The target is a thioredoxin-dependent peroxiredoxin from Verrucomicrobiota, a member of an enzyme family that reduces peroxides. The binder is a 70-residue miniprotein. All structures and outcomes here are computed rather than measured, so read every effect on binding as a prediction.

Target sequence: MRLLNRLLILATFTAVTFSTLSAAYPTAPLAVGQSIPAANLRTDKGDAITLKSAIVKPTVLIFYRGGWCPYCNRQLSALATIEADILAAGFQLIALSPDVPAKLREKPAMEKTNYTLLSDSAMEAAQGFGIAFKVEDELVAKYKNSYKIDLEAASGSTHHLLPHPAVFIVDATGVIRFAHVNTDYKVRLEPEKILAAIKEVSAAK

Starting binder: GLLDFRFTDADGRRLQLRGAAEFEAEVAEMLRHKYGADIPIDATPSEAEPDDPEDAALVAWSEENVEPVD

Folding the sequences together gives this model.
């Protein structure tokens, strides 16, 4: 009594798909009370640094479009005039842009600053803060051909992403305590309002 | 509006750059950073019009736009 059913051995190749769970980026700017995202950045020397490791103390965190932007140059020059007051309050000043490390200090306004400039050329920080937008291909071409502003050379990438100009204040634990974002790239939060925000954040402790 | 920024480099070449009047000081700083801290710069109204009025500020932020004066 032996029923020999020939079992077909199906060798199931279980393809382990490594799903890189790309956590969806926020579709709106991060708000007060939220934690800063993970982001891989580079120093002006090209060294790898994470956003979280850069936040060693309470931080005024600036997003700007790049050294090619005259509004950004004006803003960064103005921020240099209040850096001493920021430091005296126990804060640091960090400014992020899509510029590759080699371009971070190319313009006089950036060359003259002592505060930290970091490259967000992969746009991980700006996307993680929910403030990145895509520049349309036609506008990218207009910038290059009409204004001699090469956004791809500036970022070293073809992503065509820019941050909206923004000011965040982040505490030493990585929690956002102040946020100001403007979709008009010509508008920047004035230095005196940044100092006022530092006072409000300090008093709330 | 636009300004024509005219100056002379260290080799005696006459050069110009067109830039937004709104950013006169920043453009002059950029030119002095590249061509010499003490160069005289003559900034006069340009007859040129920007292709897009909102982009007038973006016109002259690259040194690639510096050209000889004829």
């Amino acid at each position: 009594m032996r029923l020999l059913n020939r079992l077909l051995i199906l060798a199931t190749f279980t393809a382990v798909t490594f799903s890189t769970l790309s956590a969806a980026y926020p579709t709106a700017p991060l708000a007060v009370g939220q934690s800063i995202p993970a982001a891989n950045l580079r120093t002006d020397k090209g060294d790898a640094i994470t956003l979280k490791s850069a936040i060693v103390k309470p931080t005024v965190l600036i997003f700007y479009r790049g050294g090619w932007c005259p509004y950004c140059n004006r803003q960064l020059s103005a921020l240099a005039t209040i850096e001493a007051d920021i430091l005296a309050a126990g804060f640091q000043l960090i400014a992020l842009s899509p510029d590759v490390p080699a371009k971070l200090r190319e313009k006089p306004a950036m060359e003259k600053t002592n505060y930290t400039l970091l490259s967000d050329s992969a746009m991980e920080a700006a996307q993680g803060f929910g403030i990145a937008f895509k520049v349309e291909d036609e506008l990218v071409a207009k910038y290059k051909n009409s204004y001699k502003i090469d956004l791809e050379a500036a970022s070293g990438s073809t992503h065509h992403l820019l941050p909206h100009p923004a000011v965040f204040i982040v505490d030493a634990t990585g929690v956002i305590r102040f946020a100001h974002v403007n979709t008009d790239y010509k508008v920047r939060l004035e230095p005196e309002k940044i100092l006022a925000a530092i006072k409000e954040v300090s008093a709330a402790k | 509006g636009l300004l024509d920024f005219r100056f002379t480099d260290a080799d005696g070449r006459r050069l110009q750059l067109r830039g937004a009047a709104e950013f006169e000081a920043e453009v002059a700083e950029m030119l002095r950073h590249k061509y010499g801290a003490d160069i005289p710069i003559d900034a006069t109204p340009s007859e040129a019009e920007p292709d897009d009025p909102e982009d007038a500020a973006l016109v002259a932020w690259s040194e690639e736009n510096v050209e000889p004066v004829d």

The site spans several target helices and their neighboring loops. At the start, the binder's first helix and the loop before it meet the target's Pro70, Tyr71, Arg74, Pro108, Glu111 and Lys112. Its second helix and flanking loops meet the stretch from Gly67 to Asn73, along with Lys142, Tyr143 and Tyr147 to Ile149.

True or false: Q16L + D55A + A57V strengthens predicted binding to the target.

Result: True, predicted binding improves. In the binder's second helix, Ala55 gives up the aspartate's salt bridge to target Lys142 and hydrogen bond to Tyr147, but still rests on that tyrosine, which binder Asp52 now hydrogen-bonds. Val57 adds target Pro70 to the alanine's contact with Tyr71, while position 16, on a strand, stays off the interface. Fuller nonpolar packing may explain the gain. All three edits are carried forward.

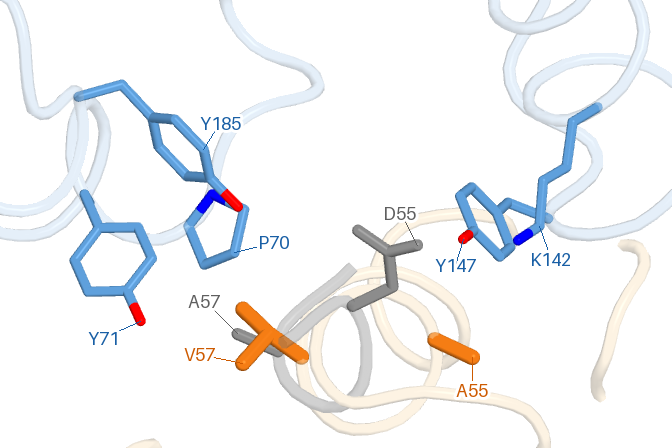
D55A and A57V near target Pro70, Tyr71, Lys142 and Tyr147, with old side chains gray, new ones orange and target residues blue. The close-ups each come from a single predicted structure, whose polar contacts are dashed; only those that persist from model to model count as bonds in the text.

Is the D52W + A55S variant a predicted improvement over the running best?

Result: No, it is a large step backward. The binder's loop residue Asp52 forms a salt bridge with target Lys142 and a hydrogen bond with Tyr147, whereas tryptophan finds no steady partner. Ser55 still lies against Tyr147, so the lost carboxylate is the likelier cause.

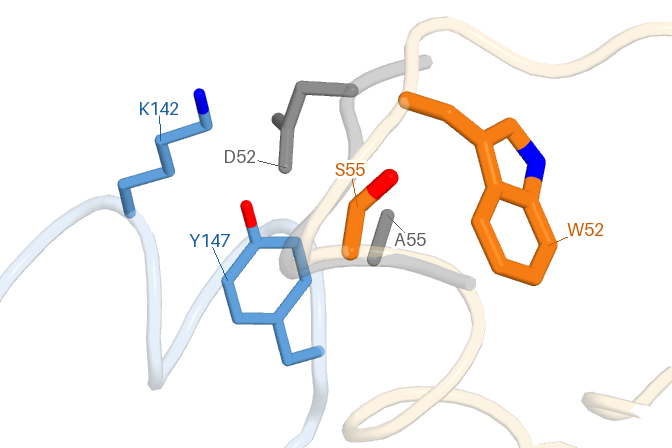
D52W and A55S with target Lys142 and Tyr147.

Is this binder improved by E29K + D52E + W61F?

Result: It appears not; predicted binding worsens. Lys29, in the binder's first helix, still touches target Pro108 but loses the glutamate's salt bridge to Lys112. Glu52 keeps the aspartate's interactions, and Phe61 in the second helix stays against target Pro70 and Asn73. The charge reversal is the clearest suspect, though it is not tested alone.

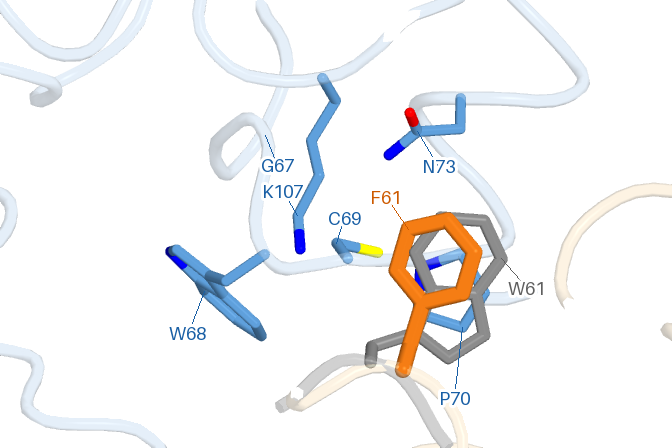
W61F among target Trp68, Cys69, Pro70, Asn73 and Lys107.

Is the F23R + E26T variant expected to bind the target more tightly than the running best?

Result: No; predicted binding is far weaker, and the model cannot place the binder reliably. In the running best, loop residue Phe23 covers target Pro70, Tyr71 and Arg74, while Glu26 in the first helix pairs with Arg74. The edits remove a ring and an acid and would bring a positive charge near that arginine, any of which could hurt.

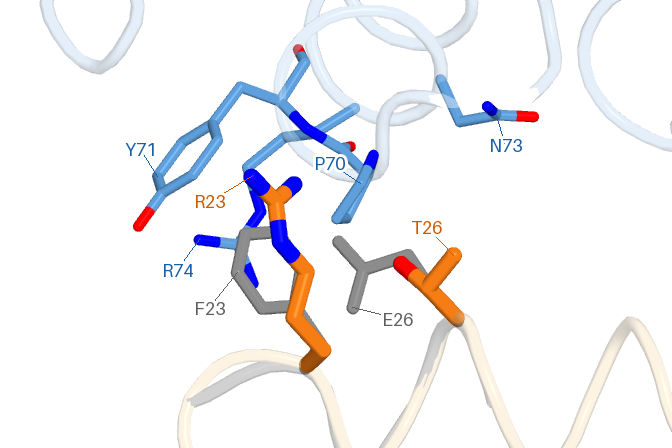
F23R and E26T, laid onto the earlier design's pose, beside target Pro70, Tyr71 and Arg74.

Would the binder bind better or worse after E22V + E54D?

Result: Much worse, by the prediction. In the binder's loop, Val22 keeps the backbone hydrogen bond to target Arg74 but loses the salt bridge. In the second helix, Glu54 hydrogen-bonds target Tyr143 and Tyr185 and leans on Tyr143 and Tyr147. The shorter aspartate lets go of Tyr143, although it gains a salt bridge to Lys186. Reach may therefore matter at 54, but valine could share the blame.

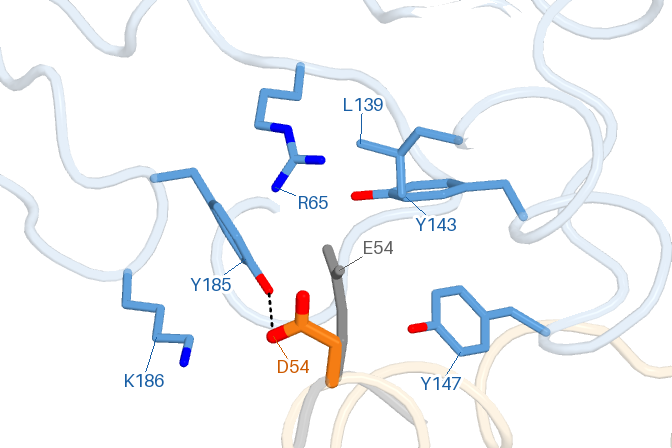
E54D with target Tyr143, Tyr147, Tyr185 and Lys186.

In the model, does the E26R + E54R + L58K variant still hold onto the target as well as before?

Result: No, it holds on far less well, and no dependable arrangement emerges. Both glutamates become positive, removing the acids that pair with target Arg74 and hydrogen-bond Tyr143 and Tyr185. Binder Leu58, in the second helix, normally nestles among target Trp68, Pro70, Tyr143, Tyr147 and Ile149, a hydrophobic setting that probably suits lysine poorly.

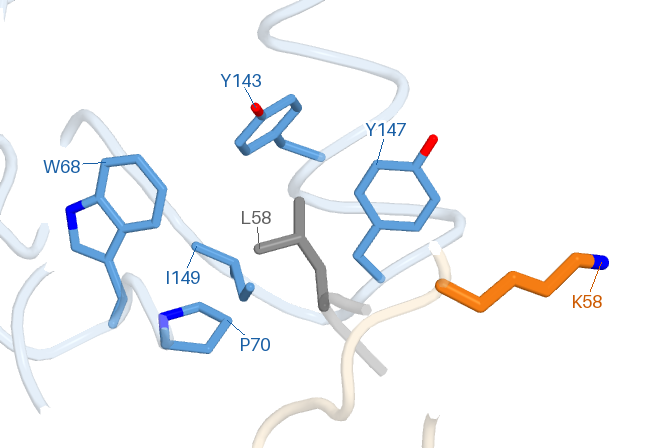
L58K, laid onto the earlier design's pose, among target Trp68, Pro70, Tyr143, Tyr147 and Ile149.

True or false: H33R + S62Y strengthens predicted binding to the target.

Result: False; predicted binding gets weaker. In the binder's first helix, Arg33 trades histidine's hydrogen bond to target Glu111 for a salt bridge, but comes close to the like-charged Lys112, whose bridge to binder Glu29 disappears. In the loop after the second helix, Tyr62 contacts target Trp68 and Ile149, abandoning serine's hydrogen bond to the Lys148 backbone. The new contacts seem not to repay those they displace.

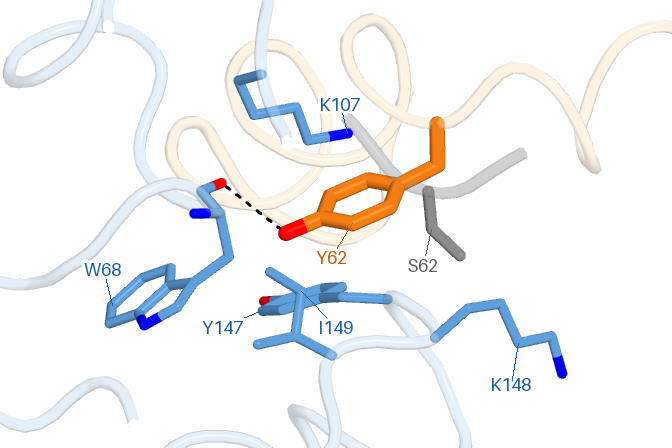
S62Y near target Trp68, Lys148 and Ile149.

Is the E29Y + L58W variant a predicted improvement over the running best?

Result: No, it is a step backward. Tyr29 stays on target Pro108 but cannot form a salt bridge with Lys112. Trp58 reaches target Cys69 and Tyr185 while leaving Tyr143 and Tyr147, and binder Glu54 loses its hydrogen bond to Tyr143. The large ring may be too bulky to sit where leucine does.

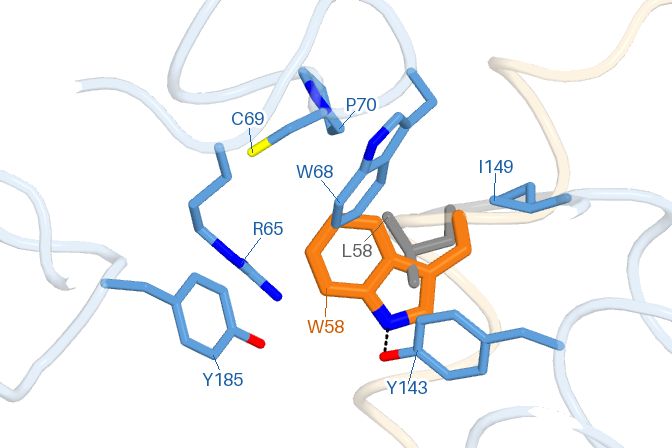
L58W among target Trp68, Cys69, Pro70, Tyr143, Ile149 and Tyr185.

Is this binder improved by A28K + D51E?

Result: It appears so; predicted binding improves. Position 28, in the binder's first helix, has no steady target contact before or after. Loop residue Glu51 only grazes target Lys142 and Ser146, where the aspartate had no lasting partner. Such faint contacts do not explain the gain. Both edits are carried forward.

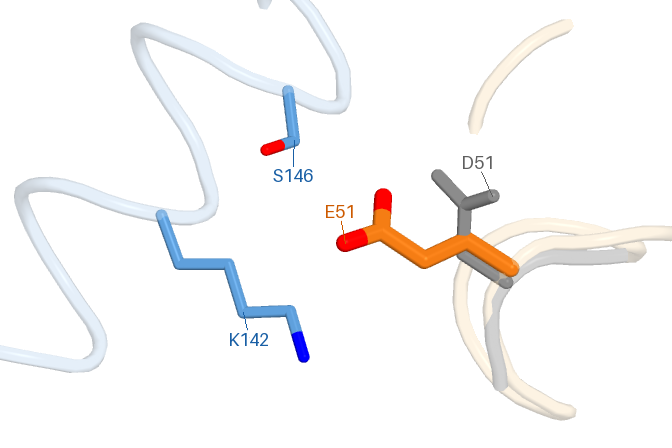
D51E beside target Lys142 and Ser146.

Is the F23M + L58I + S62A variant expected to bind the target more tightly than the running best?

Result: No; predicted binding is much weaker. Met23 keeps the phenylalanine's partners, but Ile58 loses target Trp68 and Pro70, and Ala62 has no hydroxyl to bond with the Lys148 backbone. Binder Glu54 also loses its hydrogen bond to Tyr143. Shape may matter as much as hydrophobicity at 58, although these edits cannot be separated.

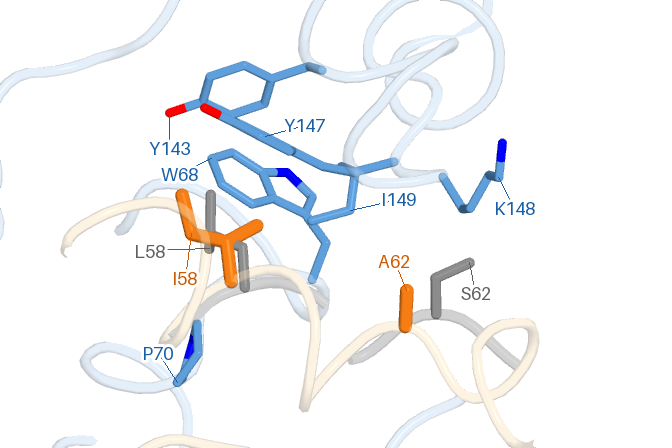
L58I and S62A with target Trp68, Pro70, Tyr143, Tyr147, Lys148 and Ile149.

Would the binder bind better or worse after E22Q + V59K?

Result: Better, by the prediction. Gln22 keeps the backbone hydrogen bond to target Arg74 and gives up the salt bridge. Lys59, in the binder's second helix, lies against target Tyr147 as valine does, plausibly using its long hydrocarbon stem. The contacts offer no clear reason for the gain, but they show that the salt bridge from 22 is dispensable here. Both edits are carried forward.

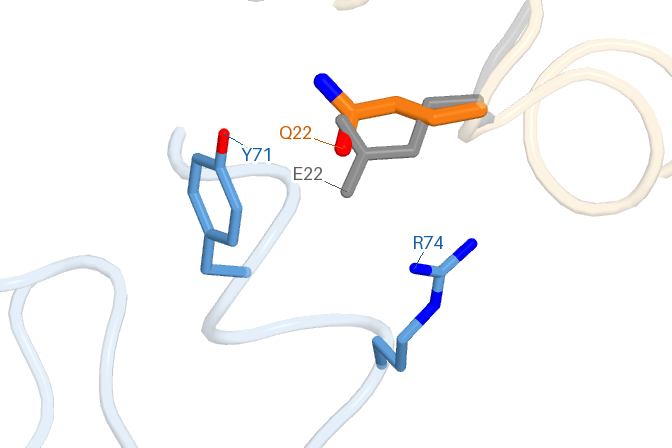
E22Q beside target Tyr71 and Arg74.

In the model, does the H33F + S62D variant still hold onto the target as well as before?

Result: No, it holds on much less well. Phe33 still rests on target Pro108 and Glu111 but cannot donate histidine's hydrogen bond. Asp62 merely brushes target Lys107 and Lys148, losing serine's bond to the Lys148 backbone. Each edit removes a hydrogen-bond donor facing an acceptor on the target, which may account for the drop.

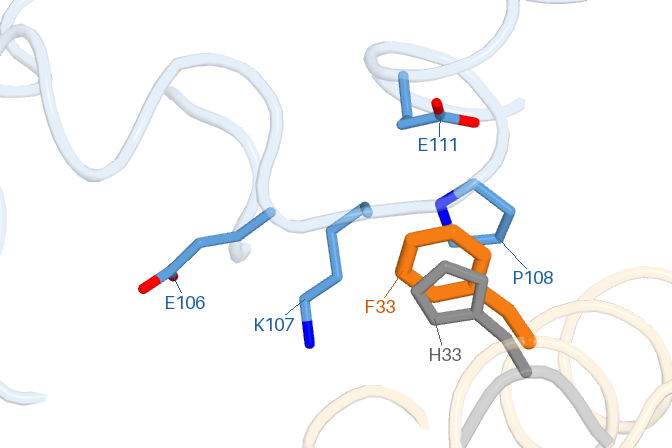
H33F near target Lys107, Pro108 and Glu111.

True or false: Q22E + L58E strengthens predicted binding to the target.

Result: False; predicted binding gets weaker. Glu22 restores the salt bridge to target Arg74, but Glu58 loses leucine's contacts with Trp68 and Ile149. A carboxylate is probably costly in this hydrophobic patch, though undoing the earlier edit at 22 may contribute.

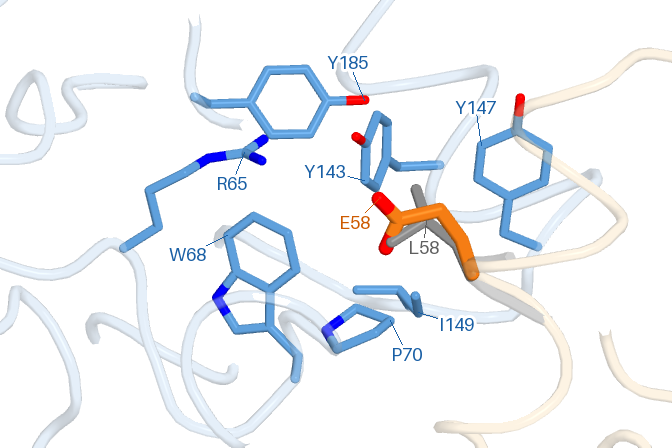
L58E among target Trp68, Pro70, Tyr143, Tyr147 and Ile149.

Is the F23Y + S62M + N65Q variant a predicted improvement over the running best?

Result: No, it is a long step backward, with no trustworthy placement on the target. Tyr23 adds a hydroxyl to the ring that covers target Pro70, Tyr71 and Arg74. The other edits replace binder loop residues Ser62 and Asn65, which hydrogen-bond the backbone of target Lys148 and Tyr147, respectively. Longer side chains may fit poorly there, but the cause remains uncertain.

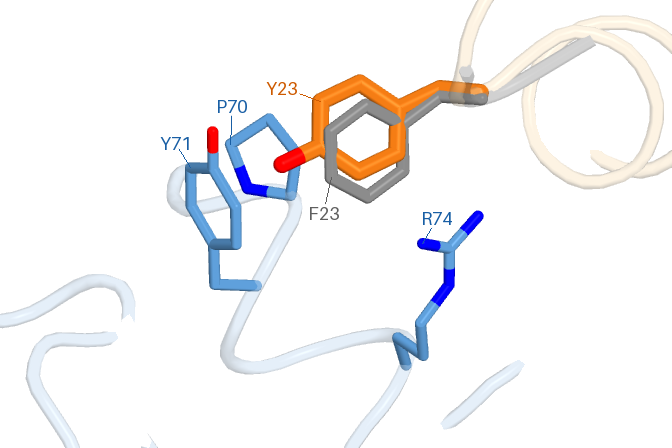
F23Y, laid onto the earlier design's pose, beside target Pro70, Tyr71 and Arg74.

Is this binder improved by E51Q + A55G?

Result: It appears not; predicted binding is about the same. Gln51 loses the glutamate's faint touch on target Ser146 and Tyr147. Gly55 only skims Tyr147, and binder Glu54 stops resting on that ring. These contacts seem to contribute little, and the running best stays unchanged.

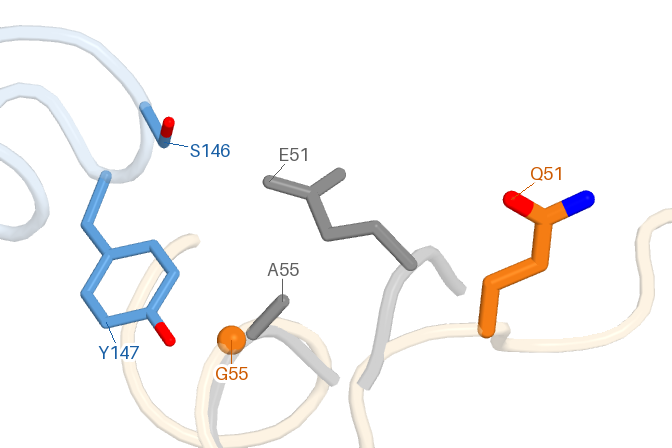
A55G and E51Q near target Ser146 and Tyr147.

Is the F23L + N65H variant expected to bind the target more tightly than the running best?

Result: No; predicted binding is far weaker. Leu23 touches only target Pro70, leaving Tyr71 and Arg74. His65 keeps the hydrogen bond to the Tyr147 backbone but no longer lies against Lys148, and binder Ser62 loses its hold on that lysine too. Both patches appear to loosen, so either edit could be responsible.

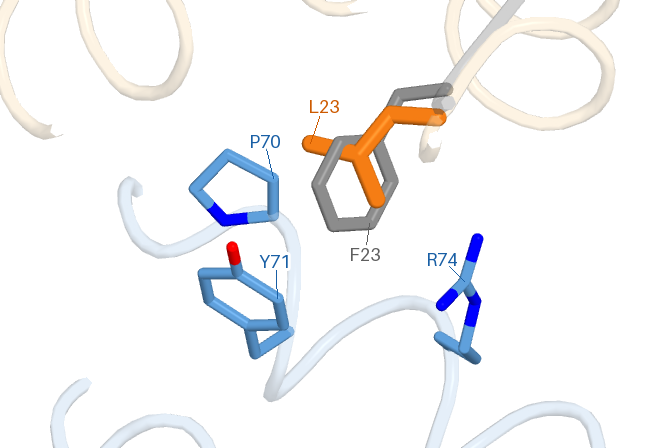
F23L with target Pro70, Tyr71 and Arg74.

The best design overall carries Q16L + E22Q + A28K + D51E + D55A + A57V + V59K. It is predicted to bind far better than the starting binder, and its interface is modeled with confidence.

Final binder: GLLDFRFTDADGRRLLLRGAAQFEAEVKEMLRHKYGADIPIDATPSEAEPEDPEAAVLKAWSEENVEPVD

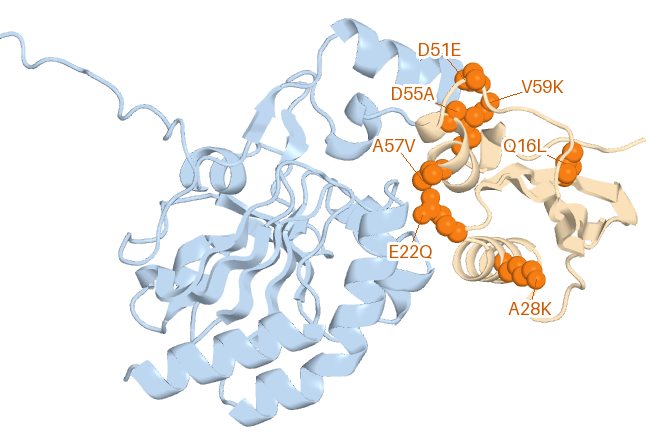
The whole final complex, with the target pale blue, the binder pale orange and side chains that differ from the start as orange spheres.

What does this target want from a binder? The edits all come in groups, so preferences at single positions are inferences. The predictions favor a hydrophobic center: binder Leu58 among the target's aromatic rings, Phe23 over Pro70, Tyr71 and Arg74, and Val57 and Trp61 against Pro70. Every variant that replaces Leu58 or Phe23 fares worse, even with similar side chains. Position 55 can stay small, and lysine suits 59 beside target Tyr147.

Around that center, the predictions favor binder acids at 26, 29 and 52, facing target Arg74, Lys112 and Lys142, and a glutamate at 54 long enough to reach Tyr143. They also favor His33 bonding to target Glu111, and the compact polar Ser62 and Asn65 bonding to the target's backbone at Lys148 and Tyr147. Position 22 needs no charge, and glutamine serves there. They disfavor charge or extra bulk at 58, positive side chains facing the target's basic residues, and trading an established hydrogen bond for more nonpolar surface.